# Editing a nanobody against a histidine triad protein

The target is a histidine triad (HIT) protein from Corynebacterium otitidis. The site lies mostly on loops, with some helical surface, and mixes hydrophobic side chains with charged ones. The binder is a 115-residue nanobody.

Target sequence: MSSVFSKIIAGELPGRFVYRTDTVAAFLTIEPVAYGHTLVVPVEEVDKWTDLSPELWAEVSRVARLVGRAVEESFECERAGLLIAGFEVPHAHVHVFPASDMSGYSLAAALSPDETDDAKMDDAAEKLRRALGTDSDGRPA

Starting nanobody: QVQLQESGGGLVQAGGSLRLSCAVSGILVRLYFTYWYRQAPGKQRELVAIILPLGGTMYADSAKGRFTISRDNTKNTVYLQMDNLKPEDTAVYYCNAERGRDDYWGQGTQVTVSS

Backbone model:
Amino acid sequence: MSSVFSKIIAGELPGRFVYRTDTVAAFLTIEPVAYGHTLVVPVEEVDKWTDLSPELWAEVSRVARLVGRAVEESFECERAGLLIAGFEVPHAHVHVFPASDMSGYSLAAALSPDETDDAKMDDAAEKLRRALGTDSDGRPA
Amino acid sequence: QVQLQESGGGLVQAGGSLRLSCAVSGILVRLYFTYWYRQAPGKQRELVAIILPLGGTMYADSAKGRFTISRDNTKNTVYLQMDNLKPEDTAVYYCNAERGRDDYWGQGTQVTVSS
Repeated sequence: MSSVFSKIIAGELPGRFVYRTDTVAAFLTIEPVAYGHTLVVPVEEVDKWTDLSPELWAEVSRVARLVGRAVEESFECERAGLLIAGFEVPHAHVHVFPASDMSGYSLAAALSPDETDDAKMDDAAEKLRRALGTDSDGRPA
Repeated sequence: QVQLQESGGGLVQAGGSLRLSCAVSGILVRLYFTYWYRQAPGKQRELVAIILPLGGTMYADSAKGRFTISRDNTKNTVYLQMDNLKPEDTAVYYCNAERGRDDYWGQGTQVTVSS
């Protein structure tokens, strides 16, 4: 049974991709703590980040760092936050988001659907793609 | 003991509407990723829509603009509002709740759309 992230990567569900390669995908979460909140996800479905091969973990980490720099360039924040939890979806994923203090680290405080705006989500994705140098599907040039 | 019970299916003319319900007991549905799937005769089961624990929703292309997934946490129930129905929407519709290793399925409800 494939995870929700695998379904997004496969195109069964929509995603706002900002960076993707054959092995790693980065796309906006639809439950952001702040606009620009991105998930960096290995294409291979591995439950715990500690079970990733060293090579795949290195690639996930590399992309997470690129996304973090793009977040700091594109959004007003003190720094990019980085968090791994993994209790709800058994597919390793790294949260990268704009943060200005520790309150930005609360995934439970994510914006609800009524609090998020599709136009602002589209704009956030475009800002990140521009900073990352990727096309509308998140592919590098 | 976890149970998912779909209801609201039936026969409807093309262009009509139906609202499917998935009543859930044994878990708090708001903590789960909840899906609607459908399966037409001779076809593979396909994803229709998902609602996330915080209420975010996503739709397969075939459902976008016509179907709306929603949840009532007080009734522990997930809904699929289906509008502008077409004969190709004819299928058995299933609800599914996932979280971590939990994976629960209903038995399905038949939707038949006549031309």

All structures and binding changes here are computed predictions, not measurements. Numbering runs sequentially along each chain and follows no antibody scheme.

In the starting model, the nanobody's second binding loop, CDR2, lays Ile50, Leu52 and Met58 across target Val4, Ile8, Leu13 and Ile30, while its backbone hydrogen bonds to target Glu31. In CDR1, Phe33 meets target Glu88 and Val89, and Tyr35 meets target Lys7. In CDR3, Arg99 and Gly100 engage target Glu88. Each candidate is made by editing the baseline, the best nanobody so far.

## Alanine in place of Pro53, isoleucine in place of Tyr59

This candidate looks like a large step backward in predicted binding. Position 53 only grazes target Glu31 and Glu88, and position 59 target Leu13 and Pro14, both before and after. Elsewhere, binder Tyr35 loses its packing against target Lys7. These small changes do not explain so large a drop, and neither edit is kept.

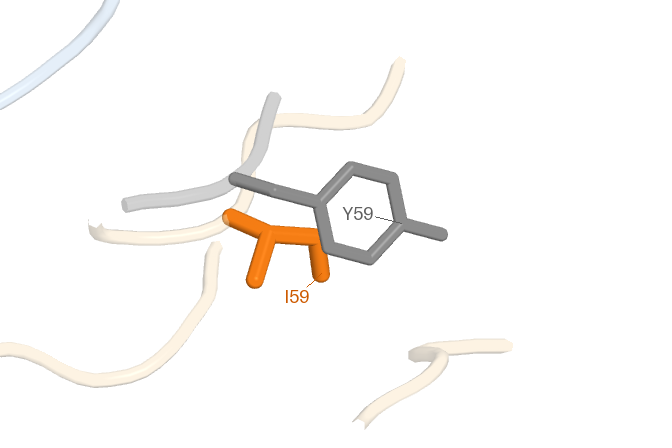
Isoleucine in place of Tyr59, with no target residue near enough to draw; close-ups show the old side chain in gray, the new in orange and target residues in blue. Here and below, any dashes link polar atoms that lie close in one sampled model; only those that persist from model to model count as bonds in the text.

## Leucine in place of Thr57

Introducing leucine here is predicted to lower binding. Like the threonine, it only brushes target Ile30, so the extra hydrocarbon adds no real packing. Binder Tyr35 also loses contact with target Lys7, which may reflect a shift in how the nanobody sits. The baseline stands.

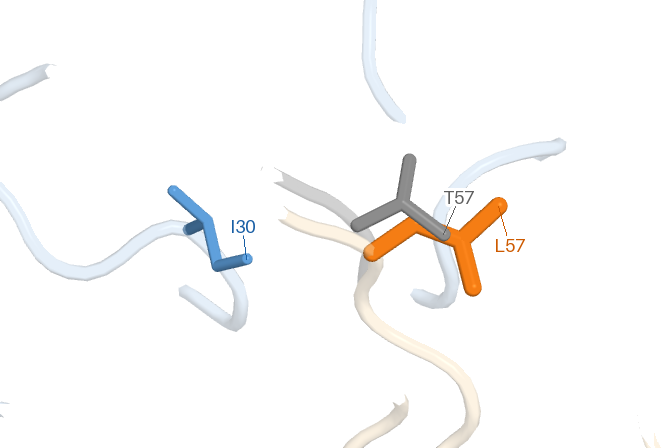
Leucine in place of Thr57, beside target Ile30.

## Tyrosine in place of Leu54, leucine in place of Gly56

This pair is likely a major setback. In the baseline, both positions hydrogen bond through their backbones to target Glu31, and Leu54 also rests against it. The candidate has no reliable modelled placement and is set aside. Added bulk may disturb this turn of CDR2, though neither edit can be singled out.

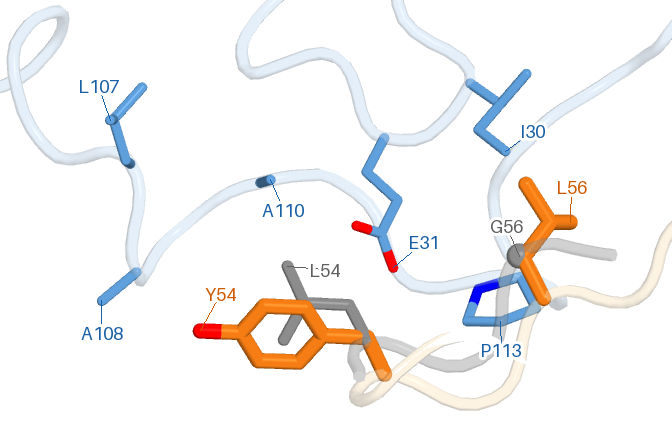
Tyrosine in place of Leu54 and leucine in place of Gly56, with target Ile30, Glu31, Ala110 and Pro113.

## Glycine in place of Phe33, phenylalanine in place of Leu54

Set against the baseline, this candidate is predicted to bind far more weakly. Glycine removes the ring that lies against target Glu88 and Val89, while phenylalanine enlarges the residue beside target Glu31. The resulting complex is too uncertain to reveal new contacts, and both edits are dropped.

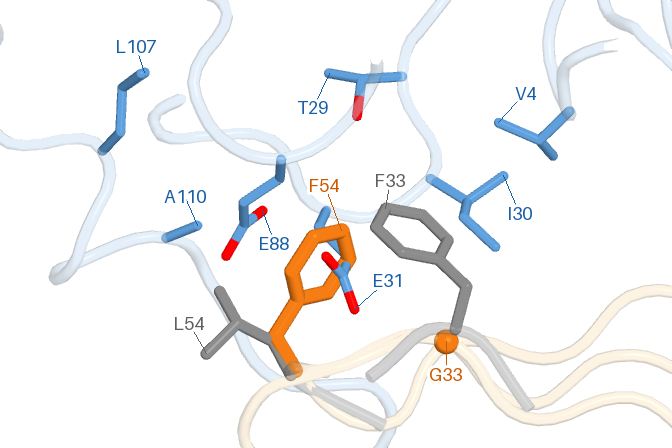
Glycine in place of Phe33 and phenylalanine in place of Leu54, overlaid on the baseline pose near target Val4, Glu31 and Glu88.

## Tryptophan in place of Glu98

The tryptophan mutant looks like a large loss in the prediction. Binder Glu98 has no steady contact with the target, yet replacing it leaves the nanobody without a dependable pose. Contacts do not explain this, although a bulky ring might reshape CDR3. The glutamate stays.

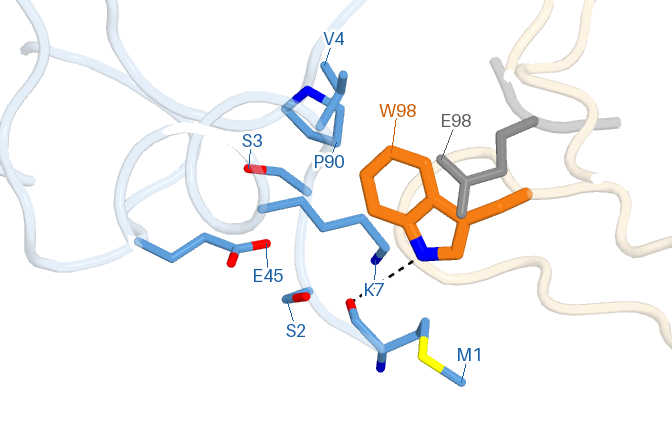
Tryptophan in place of Glu98, with target Met1, Val4, Lys7 and Pro90.

## Aspartate in place of Leu52

Introducing aspartate is expected to lower binding sharply. Binder Leu52 lies against target Ile30 and Glu31, whereas the candidate cannot be placed with confidence. A plausible reason is that a carboxylate covers the isoleucine poorly and repels the glutamate. The leucine is retained.

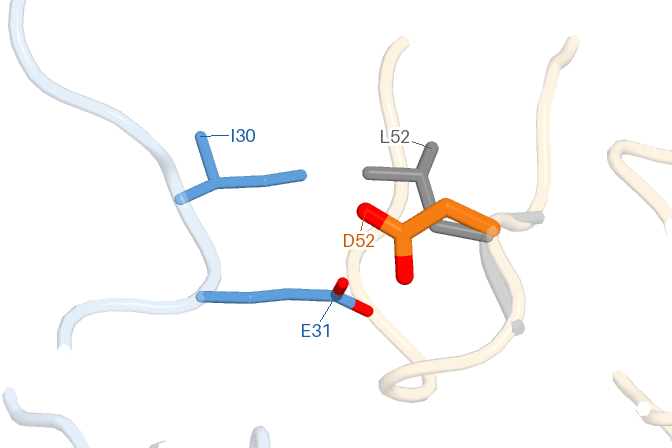
Aspartate in place of Leu52, overlaid on the baseline pose beside target Ile30 and Glu31.

## Asparagine in place of Gly56

This edit is likely a severe setback. Asparagine hydrogen bonds to the backbone of target Ile30 and packs against target Ile30, Glu31 and Pro113. However, the backbone bonds from binder positions 55 and 56 to target Glu31 disappear. The turn may have to distort to house a side chain this large, so new contacts need not mean a better fit. The baseline is unchanged.

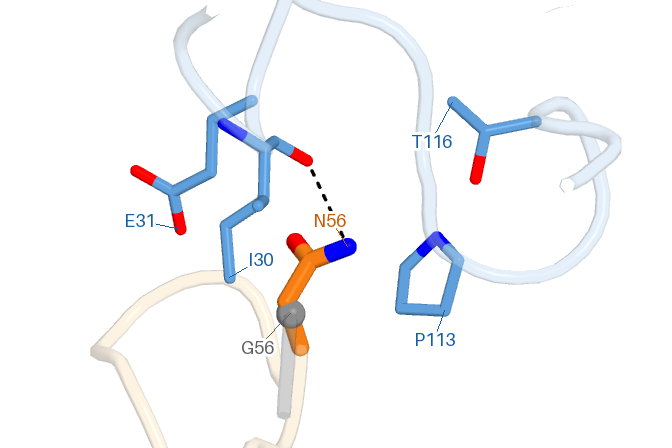
Asparagine in place of Gly56, with target Ile30, Glu31, Pro113 and Thr116.

## Valine in place of Leu54, alanine in place of Gly55

Compared with the baseline, this candidate has much weaker computed binding. Both original residues offer backbone hydrogen bonds to target Glu31, and no trustworthy arrangement emerges after the edits. Branched valine and the loss of glycine each restrict backbone shape, which may disfavor the turn. Neither is kept.

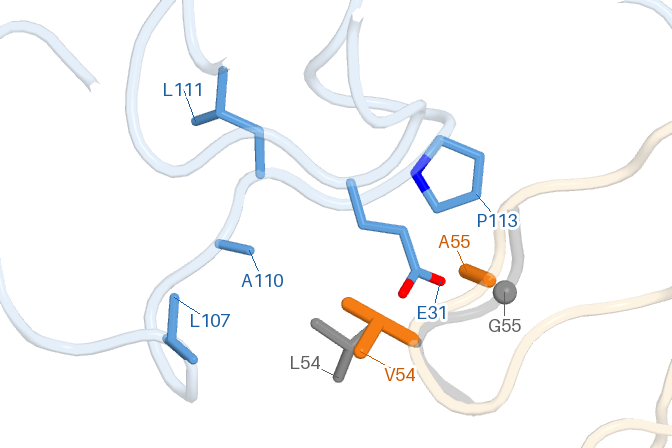
Valine in place of Leu54 and alanine in place of Gly55, overlaid on the baseline pose near target Glu31, Leu107 and Ala110.

## Leucine in place of Phe33

The leucine mutant looks like an improvement in predicted binding. It preserves the packing against target Glu88 and Val89 and also reaches target Val4. Binder Arg99 now packs against target Glu88 as well as forming its salt bridge. A smaller aliphatic side chain probably fits between the valines better than a flat ring does. This candidate becomes the baseline.

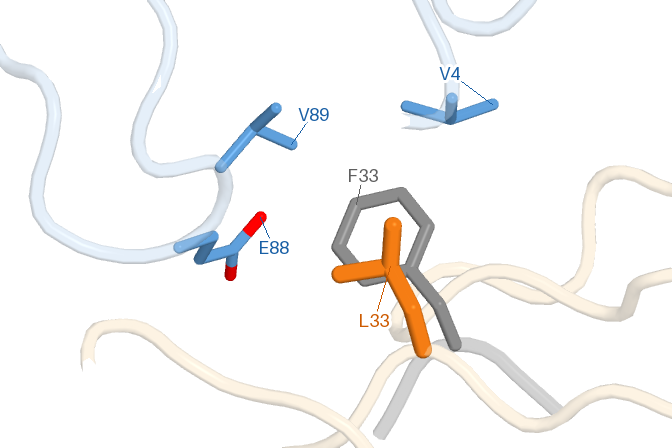
Leucine in place of Phe33, with target Val4, Glu88 and Val89.

## Valine in place of Tyr59, lysine in place of Arg99

Introducing these edits is predicted to lower binding greatly. Lysine keeps the positive charge but loses arginine's salt bridge and packing with target Glu88, merely skimming it and target Phe87. Position 59 remains marginal, and a new salt bridge from binder Arg101 to target Asp47 does not rescue the candidate. Arginine's reach may matter, but the valine could share the blame. Both edits are discarded.

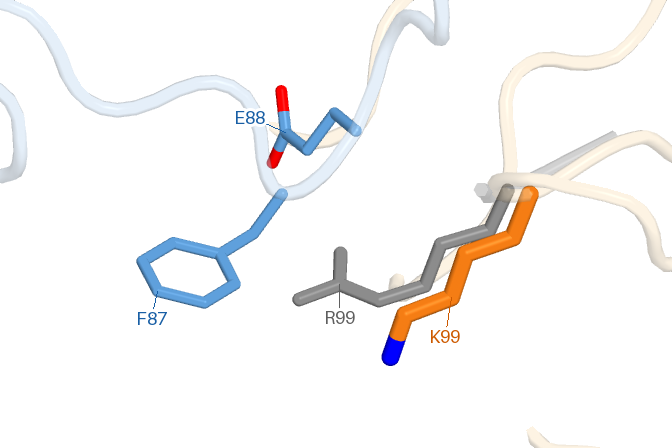
Lysine in place of Arg99, near target Phe87 and Glu88.

## Alanine in place of Thr57, leucine in place of Met58

This pair is likely an improvement. Leucine retains methionine's contacts with target Ile8, Leu13 and Ile30 and adds target Pro14. Alanine, like threonine, hardly meets target Ile30. Fuller coverage of the hydrophobic patch is a reasonable explanation, although the edits are not tested separately. Both enter the baseline.

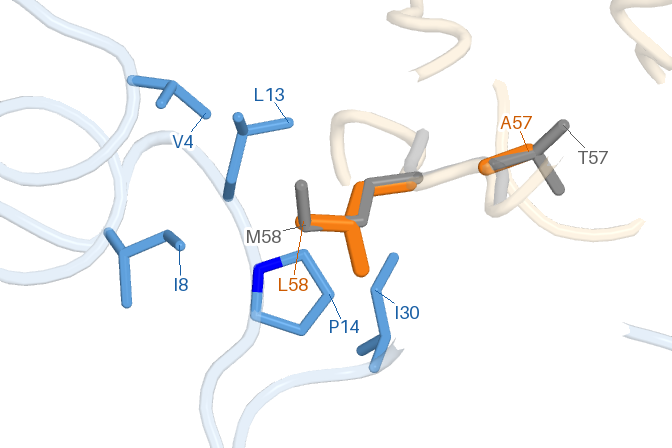
Alanine in place of Thr57 and leucine in place of Met58, with target Ile8, Leu13, Pro14 and Ile30.

## Leucine in place of Ile50, alanine in place of Leu58

Against the new baseline, this candidate is expected to bind far more weakly. Position 50 keeps target Val4 but loses target Leu13. Alanine at 58 no longer reaches target Ile8 or Pro14 and only grazes target Leu13 and Ile30. Together the edits appear to uncover much of the patch, and they are rejected.

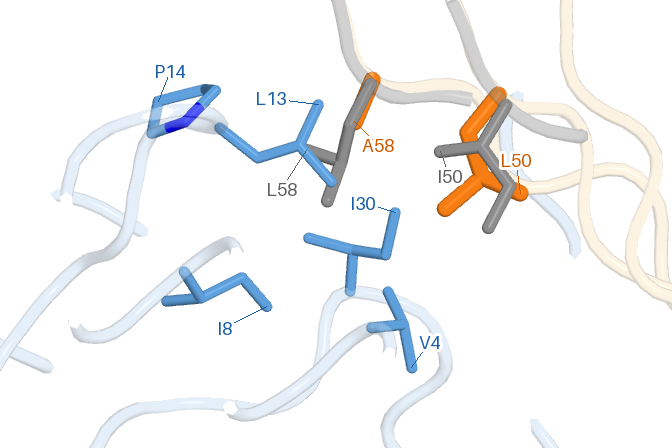
Leucine in place of Ile50 and alanine in place of Leu58, with target Val4, Ile8, Leu13, Pro14 and Ile30.

## Phenylalanine in place of Ile50, glutamate in place of Leu58

This mutant looks like a long step backward in modelled binding. The baseline residues converge on target Leu13 and its hydrophobic neighbors, but the candidate finds no convincing position. Crowding by the ring, the cost of burying a charge, or both could be responsible. The baseline holds.

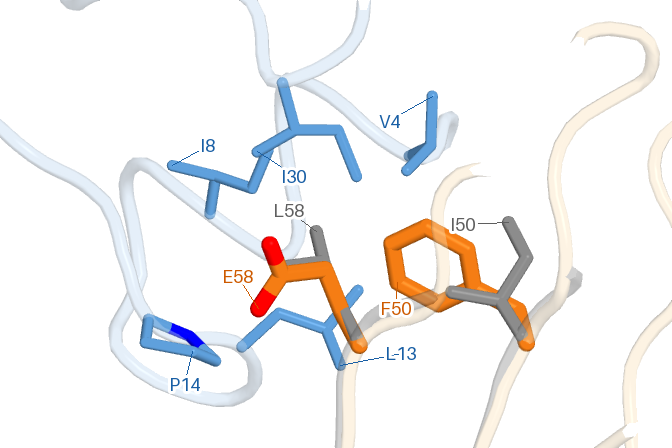
Phenylalanine in place of Ile50 and glutamate in place of Leu58, overlaid on the baseline pose near target Val4, Ile8 and Leu13.

## Lysine in place of Leu54, alanine in place of Gly56

Introducing this pair is predicted to raise binding. Lysine keeps the backbone bond and packing with target Glu31, adds packing against target Ala110, and hydrogen bonds to the backbone of target Ala108. Its long, flexible chain and polar tip seem suited to spanning these loops.

Alanine settles against target Ile30 and Glu31, although binder positions 55 and 56 give up their backbone bonds to that glutamate. Those bonds are evidently dispensable in this setting. The gain belongs to the pair, and both edits are carried forward.

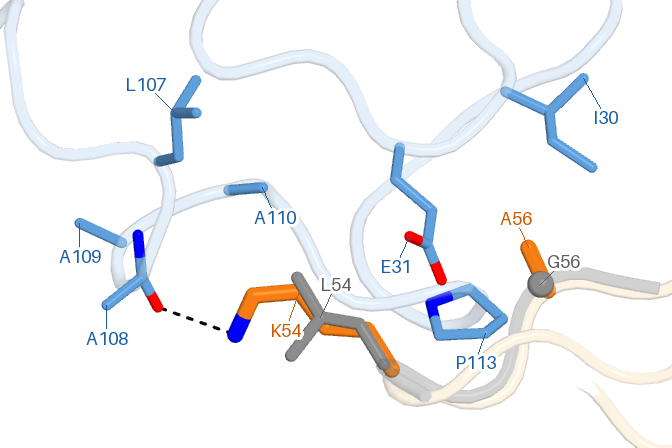
Lysine in place of Leu54 and alanine in place of Gly56, with target Ile30, Glu31, Ala108 and Ala110.

## Tyrosine in place of Leu33, leucine in place of Pro53

These edits are likely a setback. In the current baseline, Leu33 touches target Val4 and Val89, and tyrosine adds target Glu88. Leucine at 53 also packs against that glutamate, which proline only brushes, and binder positions 53, 55 and 56 gain backbone bonds to target Glu31. Binder Arg101 pairs with target Asp47.

The losses elsewhere seem to weigh more. Binder Arg99 loses its salt bridge to target Glu88, binder Tyr35 leaves target Lys7, and binder Ile50 leaves target Leu13. Neither edit is kept.

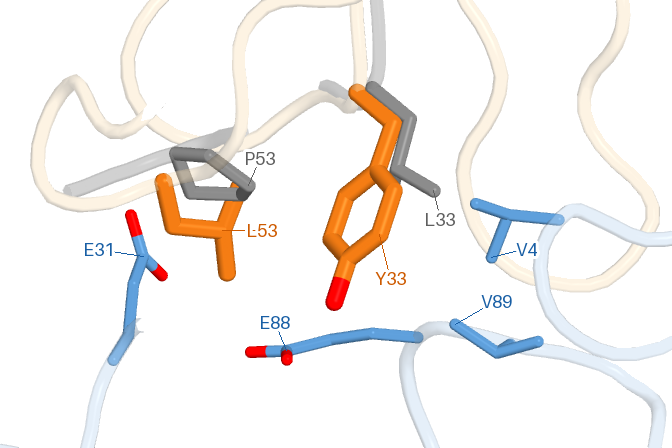
Tyrosine in place of Leu33 and leucine in place of Pro53, with target Val4, Glu31, Glu88 and Val89.

## Arginine in place of Pro53, isoleucine in place of Tyr59

Relative to the baseline, predicted binding is far weaker. Unlike proline, arginine packs against target Glu88 and forms a salt bridge with it. Binder Ala56 gains a backbone bond to target Glu31, and position 59 stays peripheral. However, binder Leu33 loses target Val4 and Val89, and binder Arg99 loses its packing against target Glu88. The new charge pair may come at the expense of existing packing, though the isoleucine's share is unknown. The candidate is dropped.

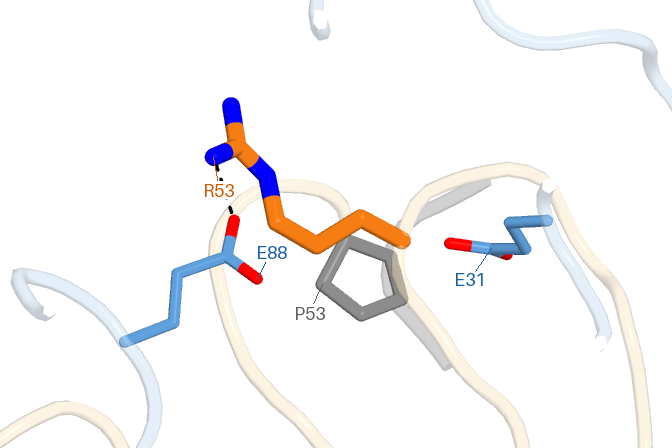
Arginine in place of Pro53, with target Glu31 and Glu88.

## Valine in place of Ala56, tyrosine in place of Gly100

This mutant looks much worse in the prediction. In the baseline, Ala56 fits against target Ile30 and Glu31, and Gly100 bonds backbone to backbone with target Glu88. With both enlarged, the binding geometry is unresolved, perhaps because one or both close approaches are blocked. The small residues stay.

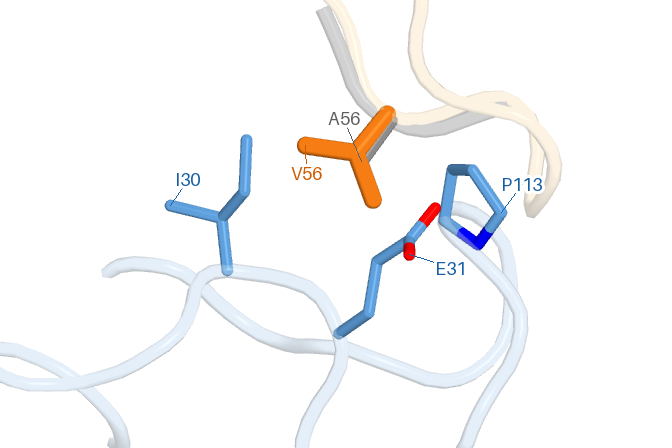
Valine in place of Ala56, overlaid on the baseline pose near target Ile30, Glu31 and Pro113.

## Aspartate in place of Leu58

Introducing aspartate here is expected to lower binding. It still meets target Pro14 and Ile30 but loses target Ile8 and Leu13. Because this edit comes alone, it gives more direct evidence that a short, charged side chain suits the patch less well than leucine. The baseline keeps Leu58.

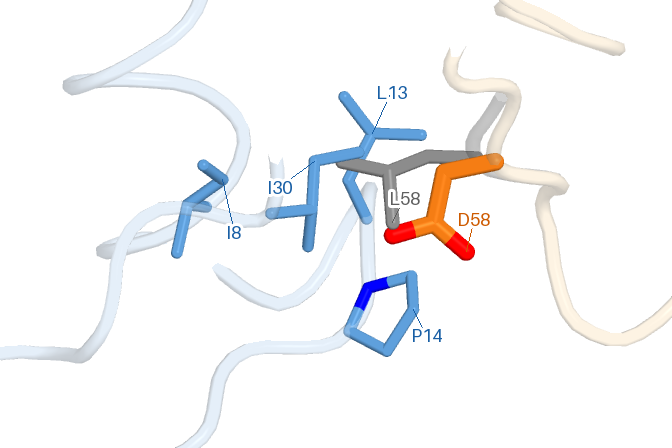
Aspartate in place of Leu58, with target Ile8, Leu13, Pro14 and Ile30.

## The design with Leu33, Lys54, Ala56, Ala57 and Leu58

The best design carries leucine in place of Phe33, lysine in place of Leu54, alanine in place of both Gly56 and Thr57, and leucine in place of Met58. Its predicted binding is far better than that of the starting nanobody, and its interface is modelled with confidence.

Final nanobody: QVQLQESGGGLVQAGGSLRLSCAVSGILVRLYLTYWYRQAPGKQRELVAIILPKGAALYADSAKGRFTISRDNTKNTVYLQMDNLKPEDTAVYYCNAERGRDDYWGQGTQVTVSS

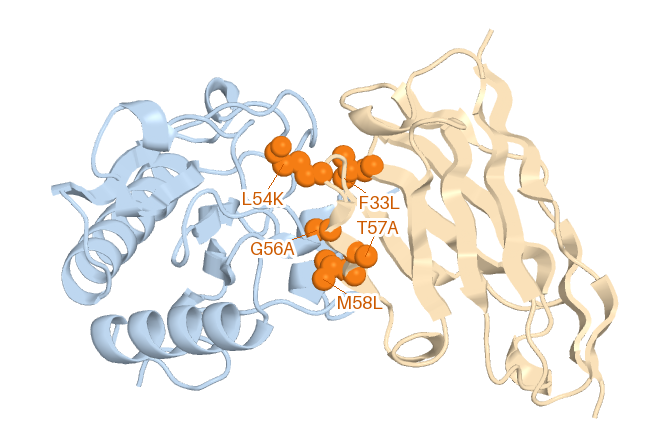
The whole final complex, with the target pale blue, the binder pale orange and side chains that differ from the start as orange spheres.

The predictions favor medium-sized aliphatic side chains over this target's hydrophobic surface. Binder Leu33 covers target Val4 and Val89, while binder Ile50, Leu52 and Leu58 together cover target Val4, Ile8, Leu13, Pro14 and Ile30. Binder Tyr35, Tyr37, Leu47 and Trp105 extend the interface around target Met1, Lys7 and Leu13, although no edit tests them.

Around the target's glutamates, the favored design combines long basic side chains with small residues that allow a close approach. Binder Lys54, accompanied by Ala56, holds target Glu31 and reaches target Ala108 and Ala110. Binder Arg99 supplies the salt bridge to target Glu88, and the adjacent Gly100 supplies a backbone bond.

The predictions argue against acidic residues at binder positions 52 and 58, side chains larger than alanine at 56, leucine at 57 and tryptophan at 98. They also favor leaving binder Pro53 and Tyr59 alone, though that evidence comes only from paired edits. New contacts are best sought where they leave the hydrophobic packing and the binder's Arg99 salt bridge in place.